# Editing a minibinder against TsaE

Target, the tRNA threonylcarbamoyladenosine biosynthesis protein TsaE from an Acidimicrobiia bacterium: MAPVTVYVSRGEGDTIALAGKLAAALGPGDVVALVGKLGSGKTRFAGGVASGLGVEGVVASPTFVMMREYCSGLVPFIHVDAYRIGSSLEFEDLDVWESARDGVLVIEWADLVARELPPNRLDVLISPDHAGGRTITIEPRGTWRNRSLPDPI

Starting minibinder, 63 residues: RRFDFEVEFKDFDDFSDDERDRFLEEMRERIRRRYPPARGRTVVLEFTNPRTGHVQRFYIPVP

The two are predicted to dock like this:
């Protein structure tokens, strides 16, 4: 059984590198649910995953964009910012699960849509530590408990 | 209901974060004015990088 794992990130570079290593274990239909406060590094983590999947271009979270779909990498990369989703109708319009079926989905602010998350996912919590860095906790959910995660450290 | 618009742009990835936000806000307001049925729904903007041919899609609300 894959355990809950805890990683220390000393800055954006570590966060991006860890996410890039995680991307090697991701494939079509996989979901990464990111939780953390504003400025915790969620978008940097999402960018690291995208880079590890070969996505070209800037991964950002523009103010009102709910979902971005990138078609340049090895598989479709779908980036959702749940903070930007203002209603259930807007969420329905995205058709997130259909879009993610053939690609990798990364959801920022995933706790805001926790009841909608699929059971088979990785939960990633990014929280501050005492030294100005971050603690990154990866929790396998559902079928991920039987899958291998790379050893990024 | 989703509304799909295909728009041709130059190097969107070369914008700063602020330029990107302003550009998308201008596009959203233009759609809101020109296409009343999009109001209250989600619009999909498809951008193709003219140098690489790579496609990105942005899902934005139009209040």

The site centered on a target strand running from Met66 to Cys71, with which the binder's third strand paired through backbone hydrogen bonds. On one side, the binder's first helix lay against a target loop carrying Pro62, Thr63 and Phe64. The binder's N-terminus and second strand reached the target's helical Asp93, while the start of its third strand met the target's Glu56 and Ser72.

All structures and binding outcomes here were predicted by computer, not measured. Each step edited the incumbent, meaning the best binder so far, and an edit was carried forward only if it came out ahead.

## The paired strand and its flanks

Step 1. Owing to Tyr59Arg, the complex was predicted to weaken. The binder's Tyr59 had made backbone hydrogen bonds with the target's Met66 and Met67, while its side chain lay against Met67, Glu69 and Leu94 and hydrogen-bonded to Glu69. The variant had no reliable placement. Arginine could in principle pair with a glutamate, but probably made a poor substitute for a ring beside methionine and leucine.

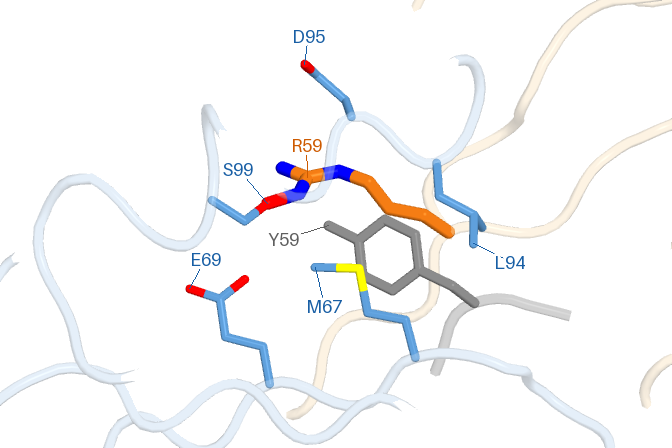
Tyr59Arg near the target's Met67, Glu69 and Leu94, with the old side chain in gray, the new one in orange and target residues in blue. The close-ups each come from a single predicted structure, whose polar contacts are dashed; a bond that most other predictions lack is treated as absent in the text.

Step 2. Following Asp17Pro/Arg41Ser, the binder was expected to bind more weakly. Asp17, in the first helix, had only grazed the target's Ala60, whereas Arg41, in a loop, had rested on the target's Leu89 and formed a salt bridge with Asp93. Proline can disturb a helix, and serine lacks arginine's reach and charge. With no trustworthy pose, either could have been responsible.

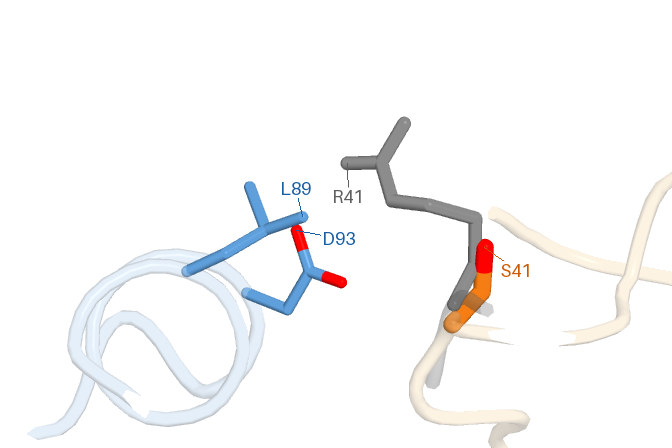
Arg41Ser, laid onto the earlier design's pose, with the target's Leu89 and Asp93.

Step 3. The computed verdict on Arg41Lys/Ile60Pro was reduced binding, and the docking became uncertain. Lysine kept the charge at position 41. Proline replaced a side chain that had touched the target's Phe64 and Val65, and it constrained the backbone right beside the strand pairing. That made proline a plausible suspect, although the edits were not separated.

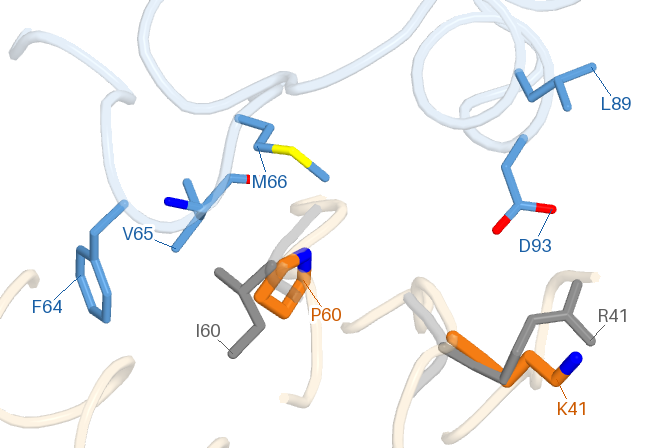
Ile60Pro and Arg41Lys with the target's Phe64, Val65, Met66, Leu89 and Asp93.

Step 4. His54Lys was modelled as destabilizing for binding. At the start of the third strand, the binder's His54 had hydrogen-bonded to the target's Glu56 and sat against both Glu56 and Ser72. The lysine variant found no convincing position on the target, which suggested that a compact ring suited this spot better than a flexible positive chain.

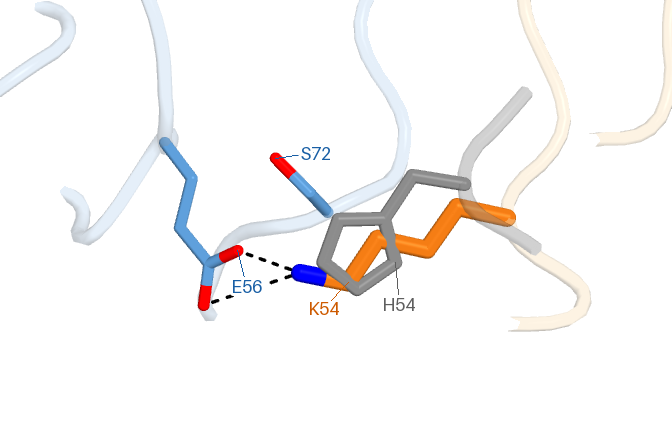
His54Lys beside the target's Glu56 and Ser72.

Step 5. With Tyr59Phe, predicted affinity fell below the incumbent's. Phenylalanine kept the ring that had lain on the target's Met67 and Leu94 and removed only the hydroxyl, yet the binding mode was no longer well defined. The likely reading was that the hydrogen bond to the target's Glu69 mattered along with the ring.

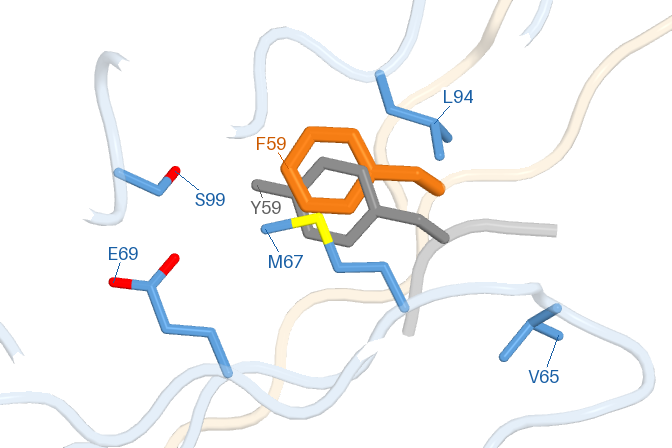
Tyr59Phe among the target's Val65, Met67, Glu69 and Leu94.

## The helix face and the edges of the sheet

Step 6. Owing to Asp21Tyr, the modelled complex weakened. The binder's helical Asp21 had touched the target's Pro62 and hydrogen-bonded to both the backbone and side chain of Thr63. A bulky ring may have been hard to fit against this loop, but the variant's placement was too uncertain to show it.

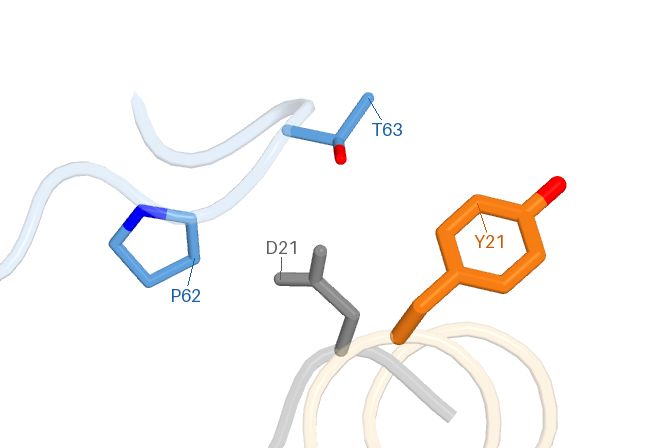
Asp21Tyr, laid onto the earlier design's pose, with the target's Pro62 and Thr63.

Step 7. Following Arg28Asp/Pro61Thr, the binder was predicted to hold the target more weakly, with no dependable pose. Arg28 had leaned from the helix onto the target's Phe64, and Pro61 had sat on the target's Met66. Both edits put small polar groups next to hydrophobic residues, so either might have cost useful packing.

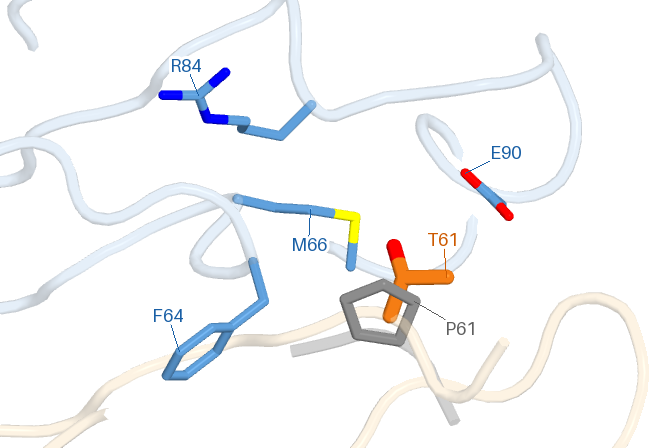
Pro61Thr with the target's Phe64, Met66, Arg84 and Glu90.

Step 8. The verdict on Asp17Glu was reduced predicted binding. The edit kept the charge and added one methylene to a helix residue that had merely brushed the target's Ala60. Even so, the complex could not be placed with confidence. The contacts did not explain this result.

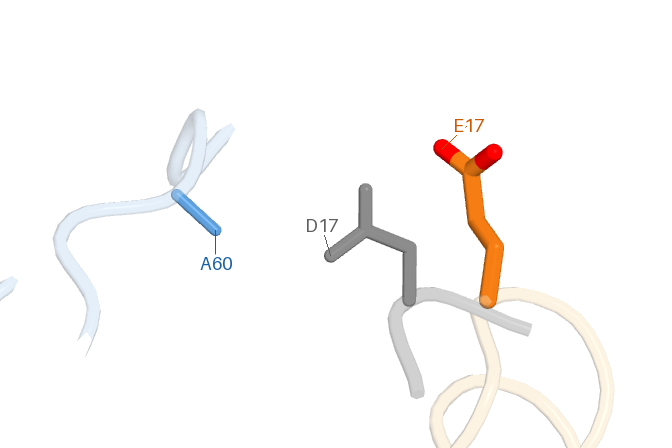
Asp17Glu near the target's Ala60.

Step 9. Thr42Lys came out as destabilizing in the prediction, leaving the pose unresolved. On the binder's second strand, Thr42 had touched the target's Met66 and Asp93, hydrogen-bonding to Asp93 through both backbone and side chain. Lysine offered a complementary charge, but a long, charged chain probably fit less well beside the methionine than a compact, branched one.

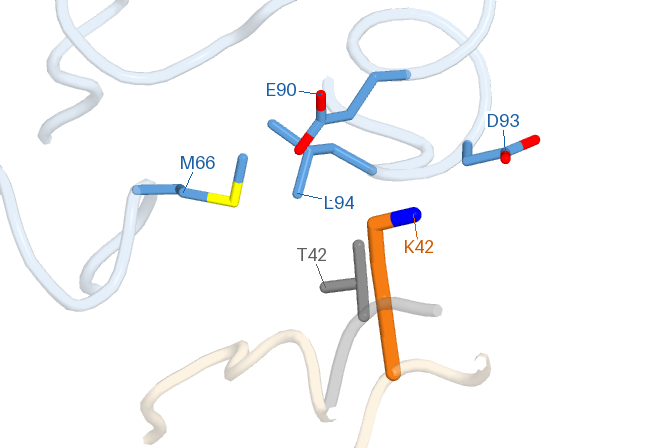
Thr42Lys with the target's Met66, Glu90, Asp93 and Leu94.

Step 10. For Arg41Tyr/Gln56Arg, expected affinity was diminished, and no clear binding mode emerged. Tyrosine removed the charge facing the target's Asp93. On the paired strand, the binder's Gln56 had hydrogen-bonded to the target's Arg68 and rested on Tyr70, so arginine there would have brought like charges together. Their separate effects were unknown.

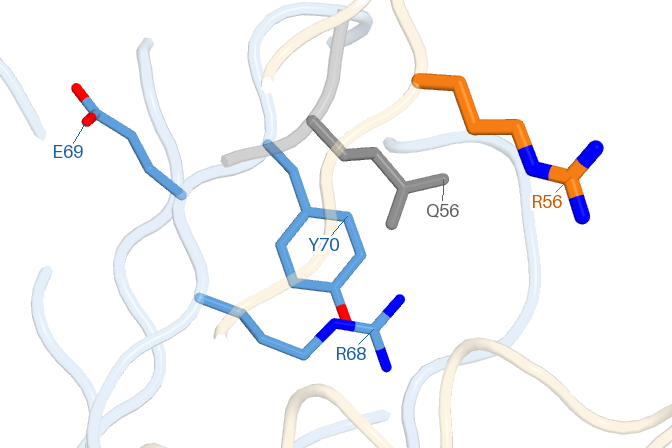
Gln56Arg, laid onto the earlier design's pose, with the target's Arg68, Glu69 and Tyr70.

Step 11. Owing to Tyr59Val, the complex was again computed to weaken, without a credible pose. Valine generally suits a strand, but it had neither the ring to cover the target's Met67 and Leu94 nor the hydroxyl to reach Glu69. Together with the arginine and phenylalanine results, this implied that position 59 needed both features.

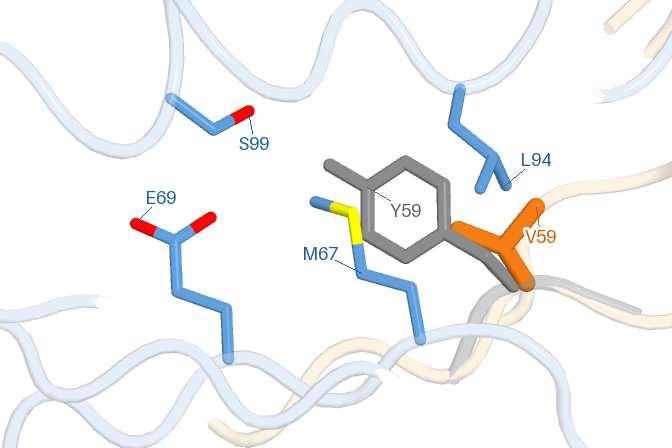
Tyr59Val with the target's Met67, Glu69, Leu94 and Ser99.

## Around the target's Phe64, Glu56 and Asp93

Step 12. Following Glu25Tyr, the binder was predicted to bind about as strongly as before. Tyrosine lay against the target's Phe64 from the helix, as glutamate had. Elsewhere, the binder lost Asp21's side-chain hydrogen bond to Thr63, Arg41's salt bridge to Asp93 and Thr42's backbone hydrogen bond to Asp93. Either those bonds contributed little or the ring offset their loss. The edit was not kept.

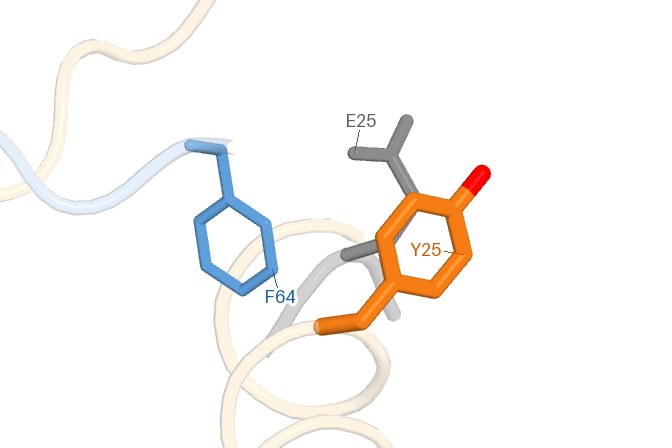
Glu25Tyr against the target's Phe64.

Step 13. The modelled verdict on Arg1Gln/Tyr59Arg was reduced binding, with the placement in doubt. The binder's N-terminal Arg1 had made a backbone hydrogen bond to the target's Asp93. Since Tyr59Arg had already been unfavorable alone, losing the tyrosine could account for the result, and little was learned about glutamine.

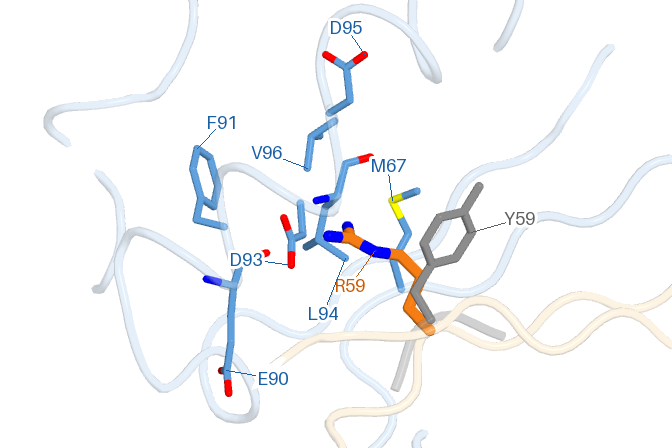
Tyr59Arg, laid onto the earlier design's pose, with target residues including Met67, Asp93 and Leu94.

Step 14. Arg28Tyr/Ile60Ala was predicted to be roughly neutral for binding. Tyr28 took over arginine's contact with the target's Phe64, and Ala60 still reached Phe64 but no longer Val65. The target's Asp93 lost its contact with the binder's Arg2, its salt bridge with Arg41 and its backbone hydrogen bond with Thr42. The larger ring may have compensated for the smaller side chain, or both positions may have been tolerant. The incumbent stayed.

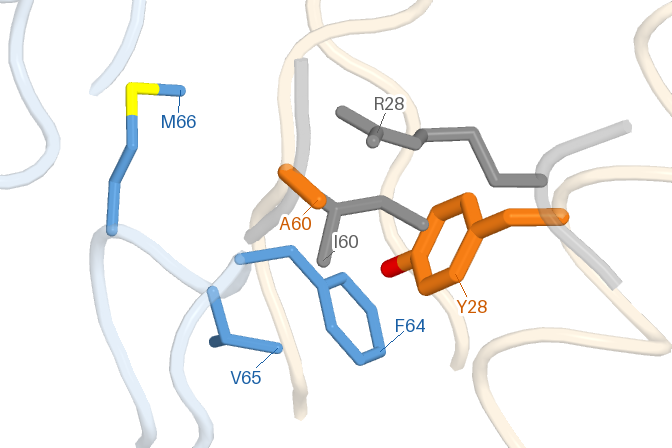
Ile60Ala and Arg28Tyr with the target's Phe64, Val65 and Met66.

Step 15. With Thr52Asn, computed affinity was about retained. In a binder loop, threonine had scarcely reached the target's Glu56, and asparagine now hydrogen-bonded to it. However, the binder's His54 stopped packing against Glu56, and Asp21 lost its side-chain bond to Thr63. The new bond brought no net gain, and the edit was dropped.

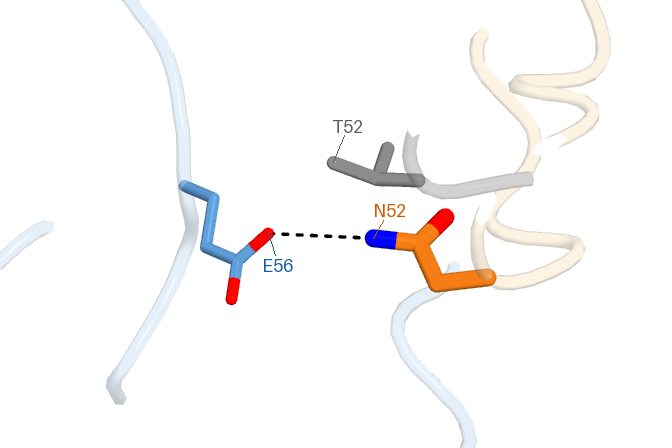
Thr52Asn beside the target's Glu56.

Step 16. Owing to Arg20His/Thr42Ile, the predicted complex strengthened. In the helix, Arg20 had only skimmed the target's Ala60 and Pro62, whereas His20 settled against Pro62. Ile42 gave up threonine's hydrogen bonds to the target's Asp93, but stayed against Met66 and Asp93 and also reached Glu90 and Leu94. The binder's Arg41 lost its salt bridge, and His54 its packing on Glu56.

Isoleucine keeps threonine's branching while adding nonpolar surface, which plausibly suited the methionine and leucine better than lysine had. Neither edit could take the credit alone, and both went into the new incumbent.

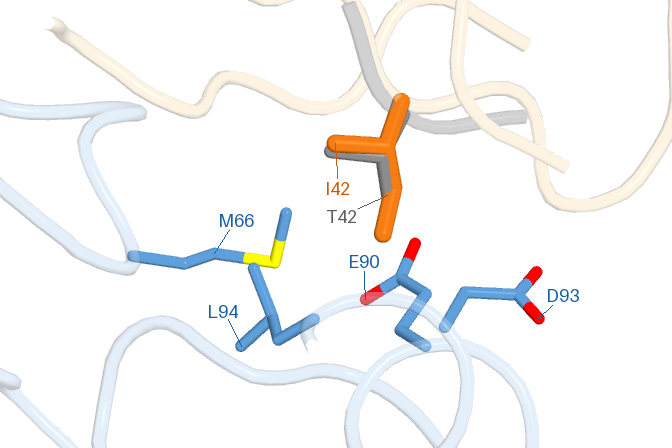
Thr42Ile with the target's Met66, Glu90, Asp93 and Leu94.

Step 17. Following Arg1Gly, the binder was predicted to bind much more strongly. Gly1 lost the backbone hydrogen bond to the target's Asp93 and hardly touched it. The other changes were far from the edit. The binder's His20 left the target's Pro62 to rest on Val58 and hydrogen-bond to Arg68, Asp21 lost its bonds to Thr63, and the binder's Asp13 came near the like-charged Glu56 of the target.

Releasing the N-terminus may have let the helix settle differently, though the local contacts did not explain so large a gain. This variant became the incumbent.

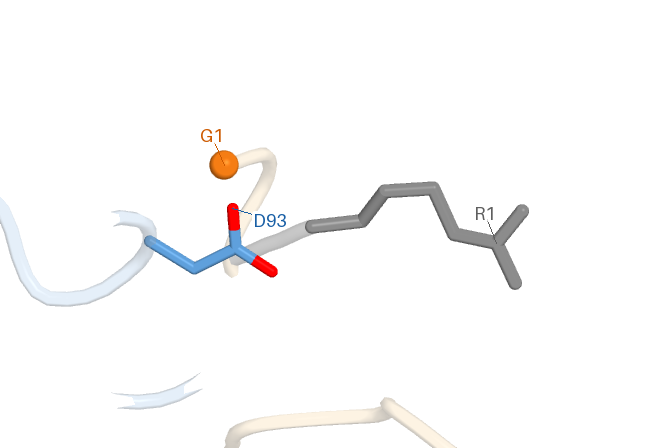
Arg1Gly near the target's Asp93.

## The middle of the paired strand

Step 18. The verdict on Gln56Ile/Tyr59Arg was sharply reduced predicted binding, and no reliable pose remained. Isoleucine could not reproduce Gln56's hydrogen bond to the target's Arg68, and arginine removed the ring from Met67, Glu69 and Leu94. The pair said little about position 56, given how poorly Tyr59Arg had already fared.

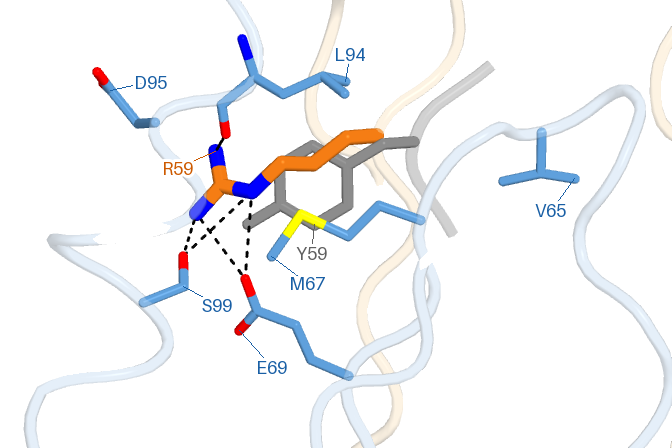
Tyr59Arg with the target's Val65, Met67, Glu69 and Leu94.

Step 19. Tyr59Arg alone was modelled as strongly destabilizing, again with no settled placement. The tyrosine had kept all its original contacts in the incumbent, and replacing it was enough for a large loss without any edit at position 56. The gains elsewhere had apparently not made it dispensable.

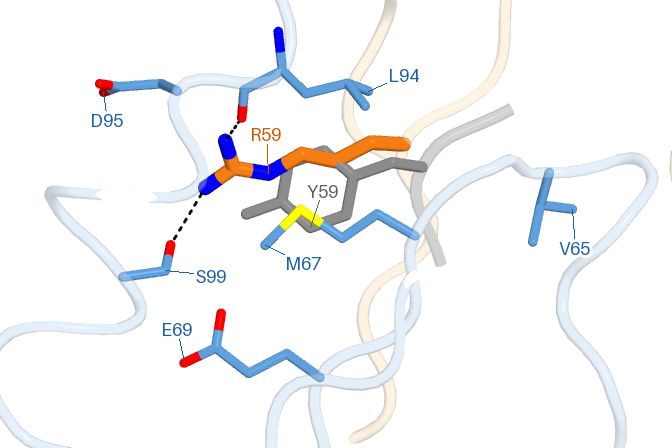
Tyr59Arg alone, near the target's Met67, Glu69, Leu94 and Ser99.

## The whole interface

The best design came from step 17 and carried Arg1Gly/Arg20His/Thr42Ile. It was predicted to bind far better than the start, with a confidently modelled interface.

Final sequence: GRFDFEVEFKDFDDFSDDEHDRFLEEMRERIRRRYPPARGRIVVLEFTNPRTGHVQRFYIPVP

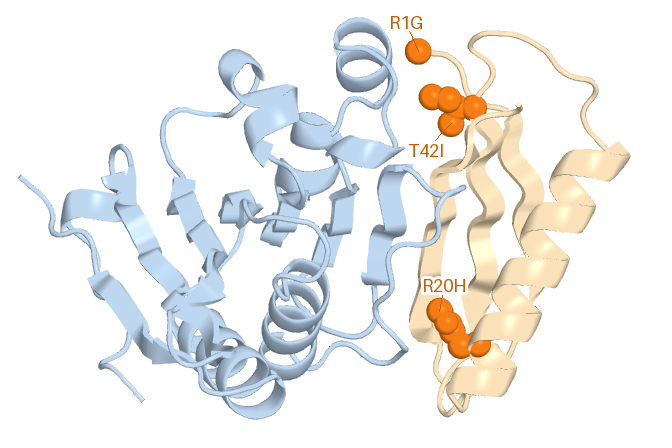
The final complex, with the target in pale blue, the binder in pale orange and side chains that differ from the start as orange spheres.

The predictions favored a binder strand paired with the target's Met66 to Cys71 through the backbones of Val55, Arg57 and Tyr59. Position 59 had the clearest requirement, a ring against the target's Met67 and Leu94 with a hydroxyl for Glu69. Alongside it, the best design kept His54 on the target's Glu56 and Ser72, Gln56 hydrogen-bonded to Arg68, Arg57 salt-bridged to Glu69, and Phe58 on Val65 and Arg68.

Beside the strand, the favored design supplied nonpolar surface. The binder's Leu24, Met27, Arg28 and Ile60 surrounded the target's Phe64, while Ile42 and Pro61 covered Met66. It also had histidine at position 20, facing the target's Val58 and Arg68, and glycine at position 1. Polar bonds to the target's Thr63 and Asp93 appeared expendable, and extra aromatic rings near Phe64 brought no clear benefit.

The predictions argued against arginine, phenylalanine or valine at binder position 59, lysine at 42 or 54, tyrosine at 21 and glutamate at 17. Proline at 17 or 60 also looked risky, though each was tried only with a second edit. Charge complementarity alone was a poor guide, since positive side chains introduced beside the target's Glu56, Glu69 or Asp93 all lowered predicted binding.